The target is an ImmA/IrrE family metallo-endopeptidase from Erysipelotrichaceae.

Target sequence: MRSRRGVIEVNTAQIREVADGVPDVCIYELLYNENIEVIEDQCLSKRKCDSAILASDGTVGIFVKPDLPEEYRQFLLWHEYGHFKLHYDENMHFNFYLSRFSWKTEREANTFAALNLLKGEDIYDQNVIALLISKGVPERIAVKTYESLI

Starting nanobody sequence: QVQLVESGGGVVQPGRSLRLSCAASGSISDLYYMGWYRQAPGKQRELVASITISGSSINYADSVKGRFTISRDNSKNTMYLQMNSLKPEDTAVYYCYAWRVRFTDDLPVLRGSYWGQGTQVTVSS

Backbone model:
């Protein structure tokens, strides 16, 4: 498996290790502390993607569509933060965003997001797919992501 | 191929106001996202405020909320930072920055990022 230029791919054990190292705080506090801006703008309203991450010259921003349900918005922020933590190499000083990632790296970012969204939940005998959906994960992604967690 | 020139810095007493300007020139047709960072001696550069071309997304650092106002005049290709109720803690070099972004059919594409040279703001009693 080889990475795209400027993109790192990881295995499931690495995803769990990185997610375990993330502070258990709300995503907004996490992004603020890391100087990652959240950019809501109508320019994304005409696009097919709901979020993207851009980084260049020591600046990082996550674009999100305006007027999204709060839970779904937080899922998108965790997903893009996942790309920052899993797929960004500080030695690669160029822009990147969601569309430059493979289907594999997209699933990796979804797994990262799910692990963080489930932190502190007692999931024994729980319907984990339903729990992920309640936390803003789209149904098709929640089903696919649950398969990767077991 | 984008030049950013800051102006409006100076020395002022606490409680007073300053207005910073950042004039952009060059290949600026897609200059979408602009903002201000500041750096005090011995400290890390920190985000102060940012604004999109339409003004629909504006962000402020917690330390300046309610005191600073960012704005843009797209007809003059100039961004402003109105700094009211200045405190000694606001003493820093203020840097303008900007991103050129093109919105394709699918995703935003970063076309370039640029920094100004900085303007000194000193707040002293």
């Amino acid at each position: 498996m080889r990475s795209r230029r400027g993109v790192i791919e990881v295995n499931t054990a690495q995803i769990r290790e990185v997610a375990d190292g993330v502070p258990d705080v709300c995503i907004y506090e996490l992004l603020y502390n890391e100087n990652i801006e959240v950019i809501e703008d109508q320019c994304l309203s005409k696009r097919k993607c709901d979020s993207a991450i851009l980084a260049s010259d020591g600046t990082v921003g996550i674009f999100v569509k305006p007027d999204l349900p709060e839970e779904y918005r937080q899922f998108l922020l965790w997903h893009e933060y996942g790309h920052f933590k899993l797929h960004y190499d500080e030695n690669m000083h160029f822009n990147f965003y969601l569309s430059r990632f493979s289907w594999k790296t997209e699933r990796e970012a979804n797994t990262f997001a799910a692990l963080n969204l489930l932190k502190g939940e007692d999931i024994y005998d729980q319907n984990v797919i339903a729990l992920l959906i309640s936390k803003g994960v789209p149904e098709r992604i929640a089903v696919k992501t649950y398969e990767s967690l077991i | 191929q984008v030049q950013l020139v800051e102006s409006g810095g100076g020395v002022v007493q606490p409680g007073r106001s300053l207005r910073l300007s950042c004039a952009a020139s060059g290949s600026i047709s897609d200059l979408y996202y602009m903002g201000w960072y500041r750096q005090a001696p011995g400290k890390q550069r920190e985000l102060v405020a940012s604004i999109t071309i339409s003004g629909s997304s504006i962000n402020y650092a917690d330390s300046v909320k309610g005191r600073f106002t960012i704005s843009r005049d797209n007809s003059k290709n100039t961004m402003y930072l109105q700094m009211n109720s200045l405190k000694p803690e606001d003493t820093a070099v203020y840097y303008c920055y900007a991103w050129r972004v093109r919105f394709t059919d699918d995703l935003p594409v970063l076309r370039g990022s640029y920094w100004g040279q900085g303007t000194q703001v000193t707040v002293s009693s």

Every structure and outcome here is a computed prediction, untested by experiment.

## Mutant 1

Is the S57L/L110G mutant predicted to bind less or more avidly than the starting nanobody, our current lead?

Far less avidly. In the lead, binder S57 touches target I39 and hydrogen-bonds to the target E40 backbone, while binder L110 rests against target S56 and N95. The mutant has no reliable pose, but losing both a hydroxyl and a hydrophobic side chain plausibly explains the drop.

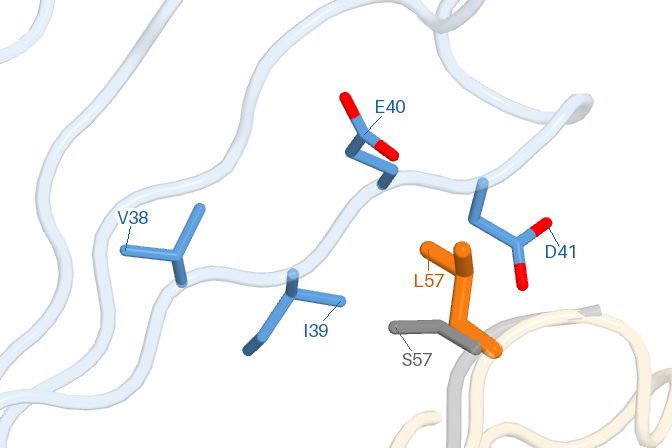
S57L, overlaid on the lead's pose near target I39 and E40, with the old side chain gray, the new one orange and target residues blue. Each close-up shows one of several predicted models, with close polar atoms joined by dashes; the text follows the consensus of the predictions, so the two can differ.

## Mutant 2

Would Y32V/D106W be expected to bind less well than the current lead?

No, about as well, and the lead stays. Binder Y32 hydrogen-bonds to target D41 and touches target F63, whereas valine makes no steady contact. Binder S56 also loses its bond to target D41. The new W106 may compensate by lying against target K48 and forming a backbone hydrogen bond with target C49.

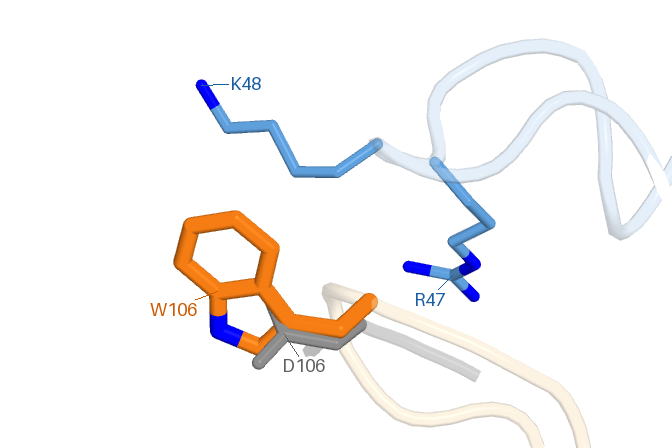
D106W beside target R47 and K48.

## Mutant 3

Say whether P108L/S113Y raises predicted binding.

It doesn't; it lowers it sharply. In the lead, binder P108 sits against hydrophobic target L44, A52 and L54, and binder S113 hydrogen-bonds to target S56 and D57. Tyrosine may be too large for serine's polar site, although without a dependable pose neither mutation can be singled out.

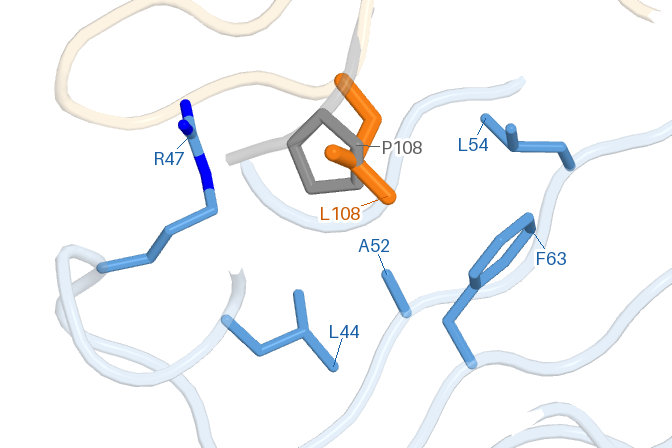
P108L among target L44, A52, L54 and F63.

## Mutant 4

Should we expect L107I/L110H to bind less or more avidly than the current lead?

Much less avidly. Binder L107 normally touches target C49 and S99, and binder L110 touches target S56 and N95. Isoleucine branches nearer the backbone and histidine is more polar, so either might spoil the fit. The mutant's own contacts are uncertain.

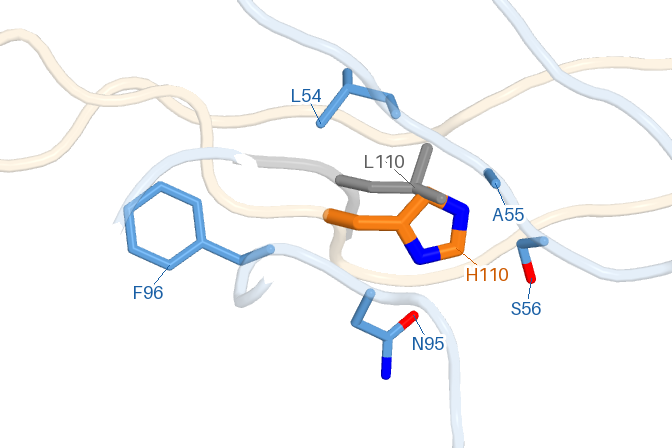
L110H near target S56, N95 and F96.

## Mutant 5

Would S54E/D105E be predicted to bind less well than the current lead?

No, better, and it becomes the lead. The contacts don't explain why. Binder S54 gives up a hydrogen bond to target D41, and its replacement puts a negative charge near that same acid. Binder E105, like the aspartate before it, only grazes target R47 and K48.

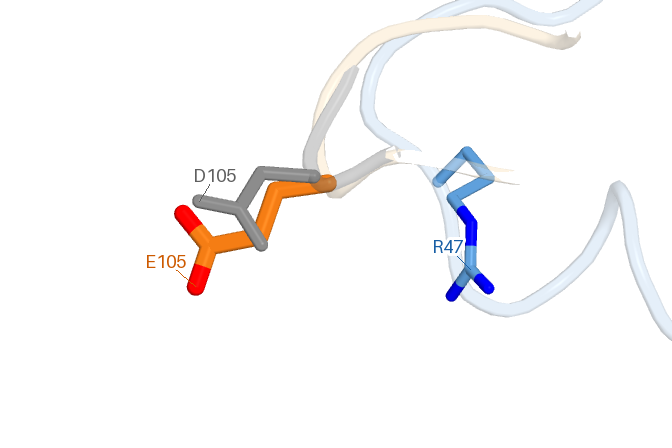
D105E beside target R47.

## Mutant 6

Say whether T104W/S113P raises modelled binding.

It doesn't; it lowers it greatly. The lead's T104 backbone hydrogen-bonds to target R47, and its S113 to target S56 and D57. Proline removes the hydroxyl and constrains the backbone, while tryptophan adds considerable bulk. Either could disturb the binder's CDR3 loop, but no trustworthy pose shows how.

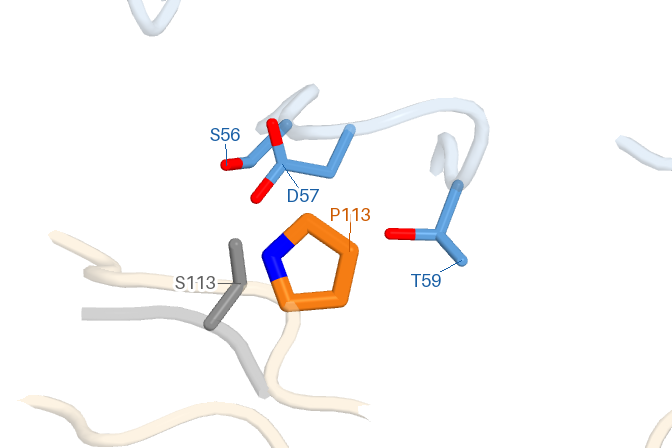
S113P, overlaid on the lead's pose near target S56, D57 and T59.

## Mutant 7

Is R100E/P108M computed to bind less or more avidly than the current lead?

More avidly, so both mutations carry forward. Where binder P108 touches target L44, A52 and L54, methionine meets target L54 and F63 and makes backbone hydrogen bonds with target S99. Its flexible hydrophobic chain and its backbone NH, which proline lacks, probably suit this site. Binder position 100 has no steady contact before or after, though its charge reversal could contribute.

Elsewhere, binder N59 gains a hydrogen bond to target E37, and binder Y97 gains one to the target S56 backbone. Binder Y37 and D62 lose contacts.

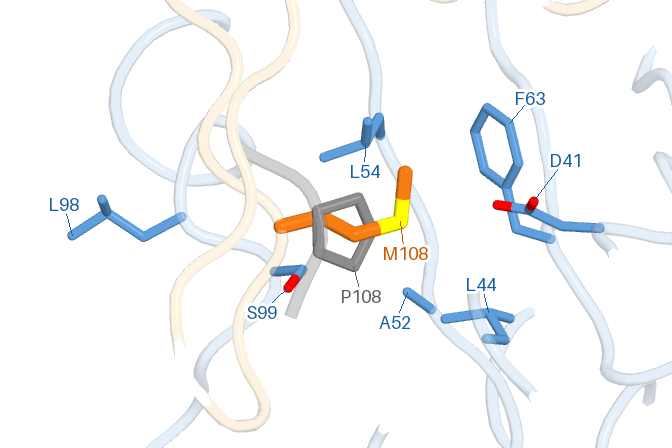
P108M among target L44, L54, F63 and S99.

## Mutant 8

Would Y33K/S50R be expected to bind less well than the current lead?

Yes, far less well. Binder Y33 and S50 both hydrogen-bond to target E37, and the tyrosine also leans on target I39. Positive charges might seem ideal beside a glutamate, yet the mutant cannot be placed confidently. The site may depend more on shape and hydrogen-bond geometry than on opposite charge.

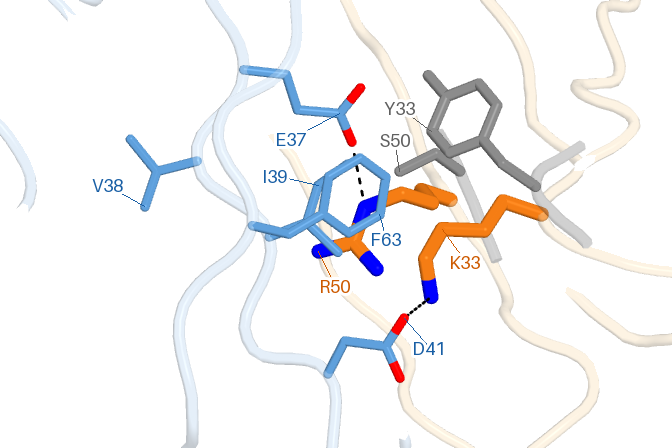
Y33K and S50R around target E37 and I39.

## Mutant 9

Say whether D106N/L110R raises predicted binding.

It doesn't; it lowers it steeply. In this lead, binder D106 touches target K48, while binder L110 lies against target Y97 and pairs with its backbone. The mutations remove an acid beside a lysine and put charge into a hydrophobic contact. Both could hurt, though the new pose is unresolved.

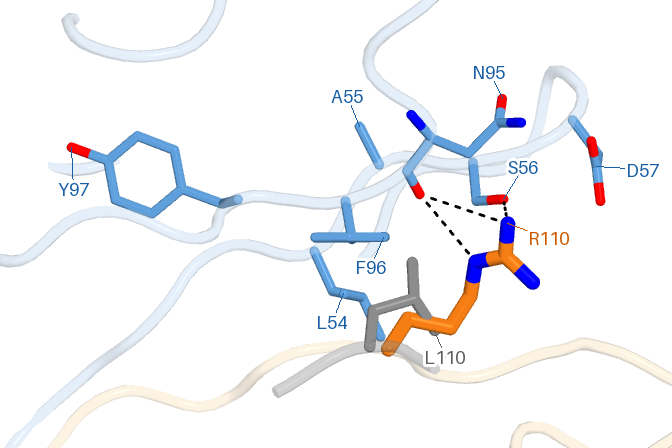
L110R near target S56, N95 and Y97.

## Mutant 10

Is S50D/L110F predicted to bind less or more avidly than the current lead?

Far less avidly. Aspartate replaces the binder serine that hydrogen-bonds to target E37, probably setting two negative charges against each other. Phenylalanine keeps binder position 110 hydrophobic but may fit poorly against target Y97. No reliable pose is available to check either idea.

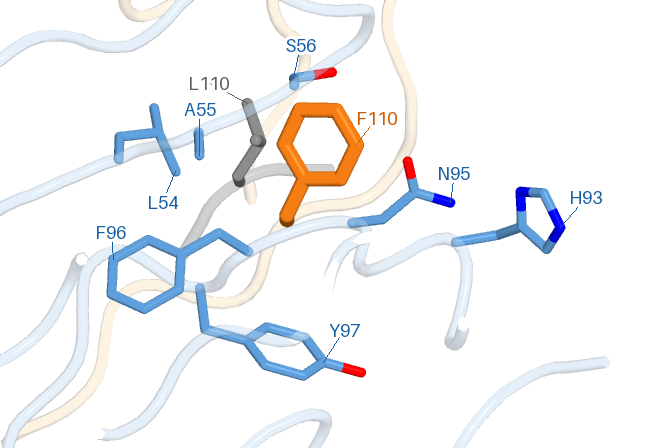
L110F near target N95, F96 and Y97.

## Mutant 11

Would N59Y/S113N be expected to bind less well than the current lead?

Yes, much less well. Binder N59 hydrogen-bonds to target E37 and the target V38 backbone, and binder S113 to target S56 and D57. Both replacements can form hydrogen bonds, but their extra length may misplace the bonding groups. The mutant's placement remains uncertain.

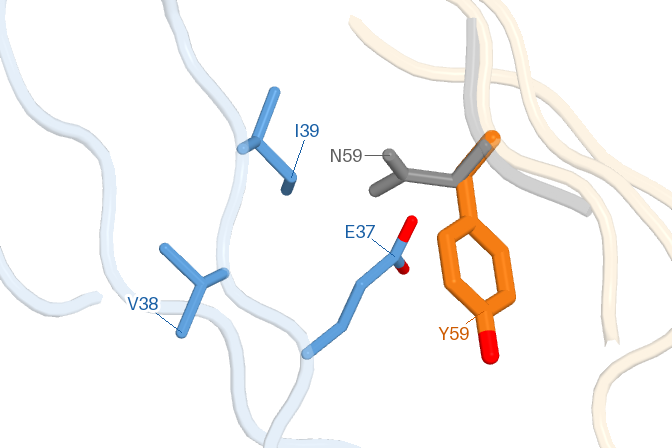
N59Y, overlaid on the lead's pose beside target E37, V38 and I39.

## Mutant 12

Say whether F103N/L110F raises computed binding.

It doesn't; it lowers it greatly. Binder F103 rests on target C43 and R47, a surface that small, polar asparagine may cover poorly. L110F again alters the contact with target Y97, and with no dependable pose the two effects cannot be separated.

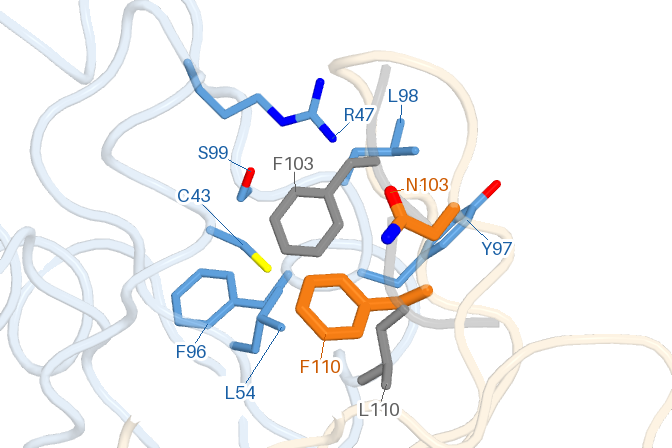
F103N and L110F, overlaid on the lead's pose with target C43, R47 and Y97.

## Mutant 13

Should we expect S57K/N59E to bind less or more avidly than the current lead?

Much less avidly. Binder S57 and N59 hold a target strand through hydrogen bonds to its backbone at E40 and V38, and the asparagine also bonds to target E37. No clear pose emerges, but lysine may overshoot serine's short bond, and glutamate may repel target E37.

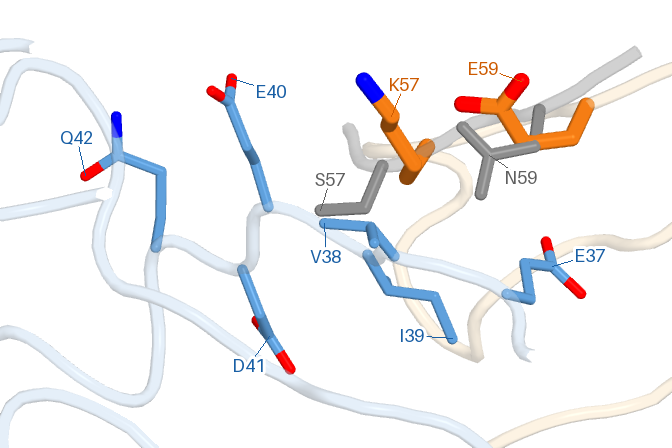
S57K and N59E along target E37, V38, I39 and E40.

## Mutant 14

Would F103L/L107F be predicted to bind less well than the current lead?

No, better, and it takes over as the lead. Binder L103 keeps the contacts with target C43 and R47 and adds target L44, suggesting that leucine fits well against this helix. Binder F107 touches target R100 but gives up leucine's contacts with target L98 and S99. Binder Y33 also reaches target F63. Neither mutation is tested alone, so the credit belongs to the pair.

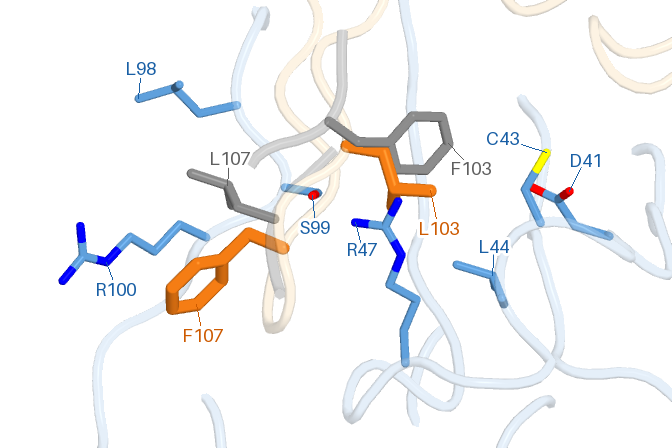
F103L and L107F with target C43, L44, R47 and R100.

## Mutant 15

Say whether F107N/G112A raises modelled binding.

It doesn't; modelled binding is about flat, and the lead stays. Binder N107 loses the ring's contact with target R100 and only brushes target C49 and F101, while binder position 112 makes no steady contact either way. Binder M108 gains target L44 as binder W99 loses target G61. The ring at binder position 107 thus appears dispensable.

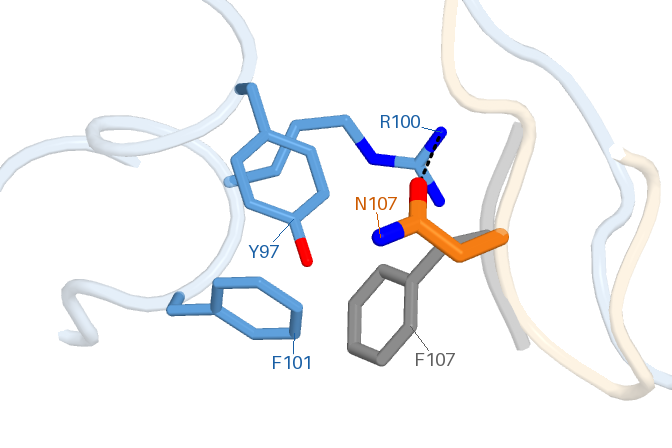
F107N near target Y97, R100 and F101.

## Mutant 16

Is L103Q/V109I computed to bind less or more avidly than the current lead?

Far less avidly. Binder Q103 trades packing against target C43, L44 and R47 for a hydrogen bond to that arginine, and binder I109 loses valine's faint touch on target S99. The pose shifts, and despite new contacts from binder M108 and L110, binder Y32 loses target C43 and binder Y33 loses target E37. A hydrophobic residue at binder position 103 may help anchor the whole arrangement.

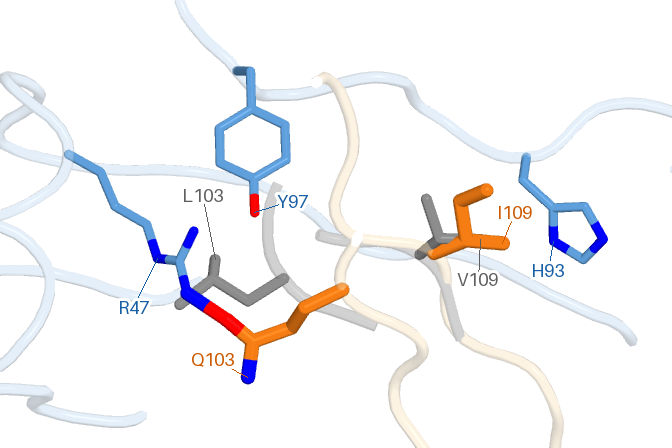
L103Q and V109I with target R47, H93 and Y97, the old binder overlaid on the new pose.

## Mutant 17

Would S50T/E105Y be expected to bind less well than the current lead?

Yes, far less well. Binder T50 keeps the hydrogen bond to target E37 and adds packing there. Binder Y105 still lies against target R47 and K48 but loses glutamate's backbone bond with target C49. Removing a negative charge beside two basic residues may matter too, although threonine's extra methyl cannot be ruled out.

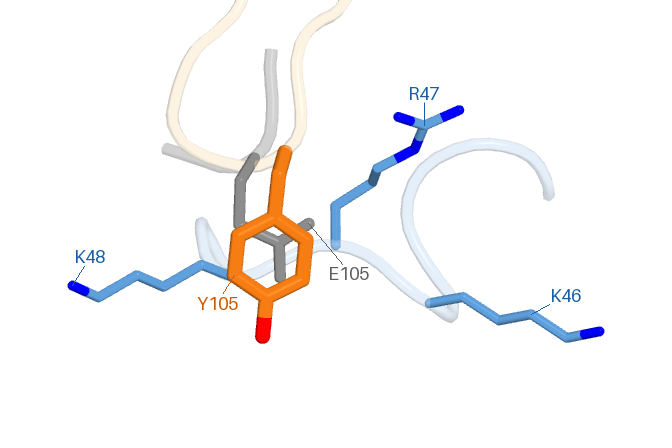
E105Y beside target K46, R47 and K48.

## What the predictions favor

The best design is mutant 14, which carries S54E, R100E, F103L, D105E, L107F and P108M and is predicted to bind far better than the starting nanobody.

Final sequence: QVQLVESGGGVVQPGRSLRLSCAASGSISDLYYMGWYRQAPGKQRELVASITIEGSSINYADSVKGRFTISRDNSKNTMYLQMNSLKPEDTAVYYCYAWEVRLTEDFMVLRGSYWGQGTQVTVSS

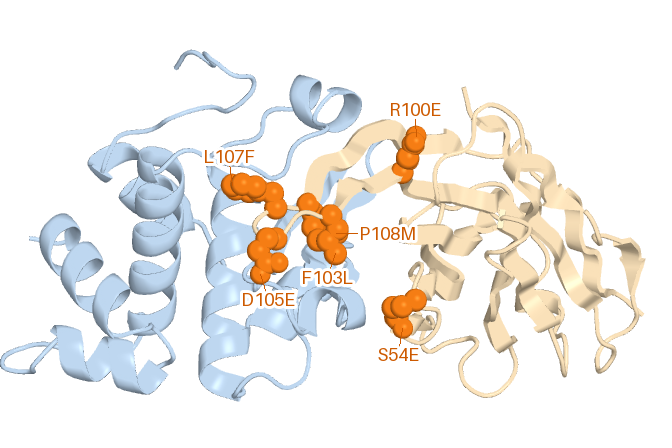
The final complex, with the target pale blue, the binder pale orange and side chains that differ from the start as orange spheres.

Along target E37 to Q42, the predictions favor neutral hydrogen-bonding side chains: binder Y33, S50, S57 and N59. Against target C43, L44, A52, L54 and F63, they favor hydrophobic ones, supplied by binder W99, L103 and M108. Binder E105 appears to suit the basic loop at target R47 and K48, and small, polar binder S113 suits target S56 and D57. Binder positions 32, 106 and 107 seem more tolerant.

The predictions argue against adding charge around target E37, making binder position 103 polar, or replacing binder S113. Every mutant that replaces binder L110 also fares badly, although that leucine is not among the final design's main contacts. Because all mutations come in pairs, these preferences for individual positions remain inferences.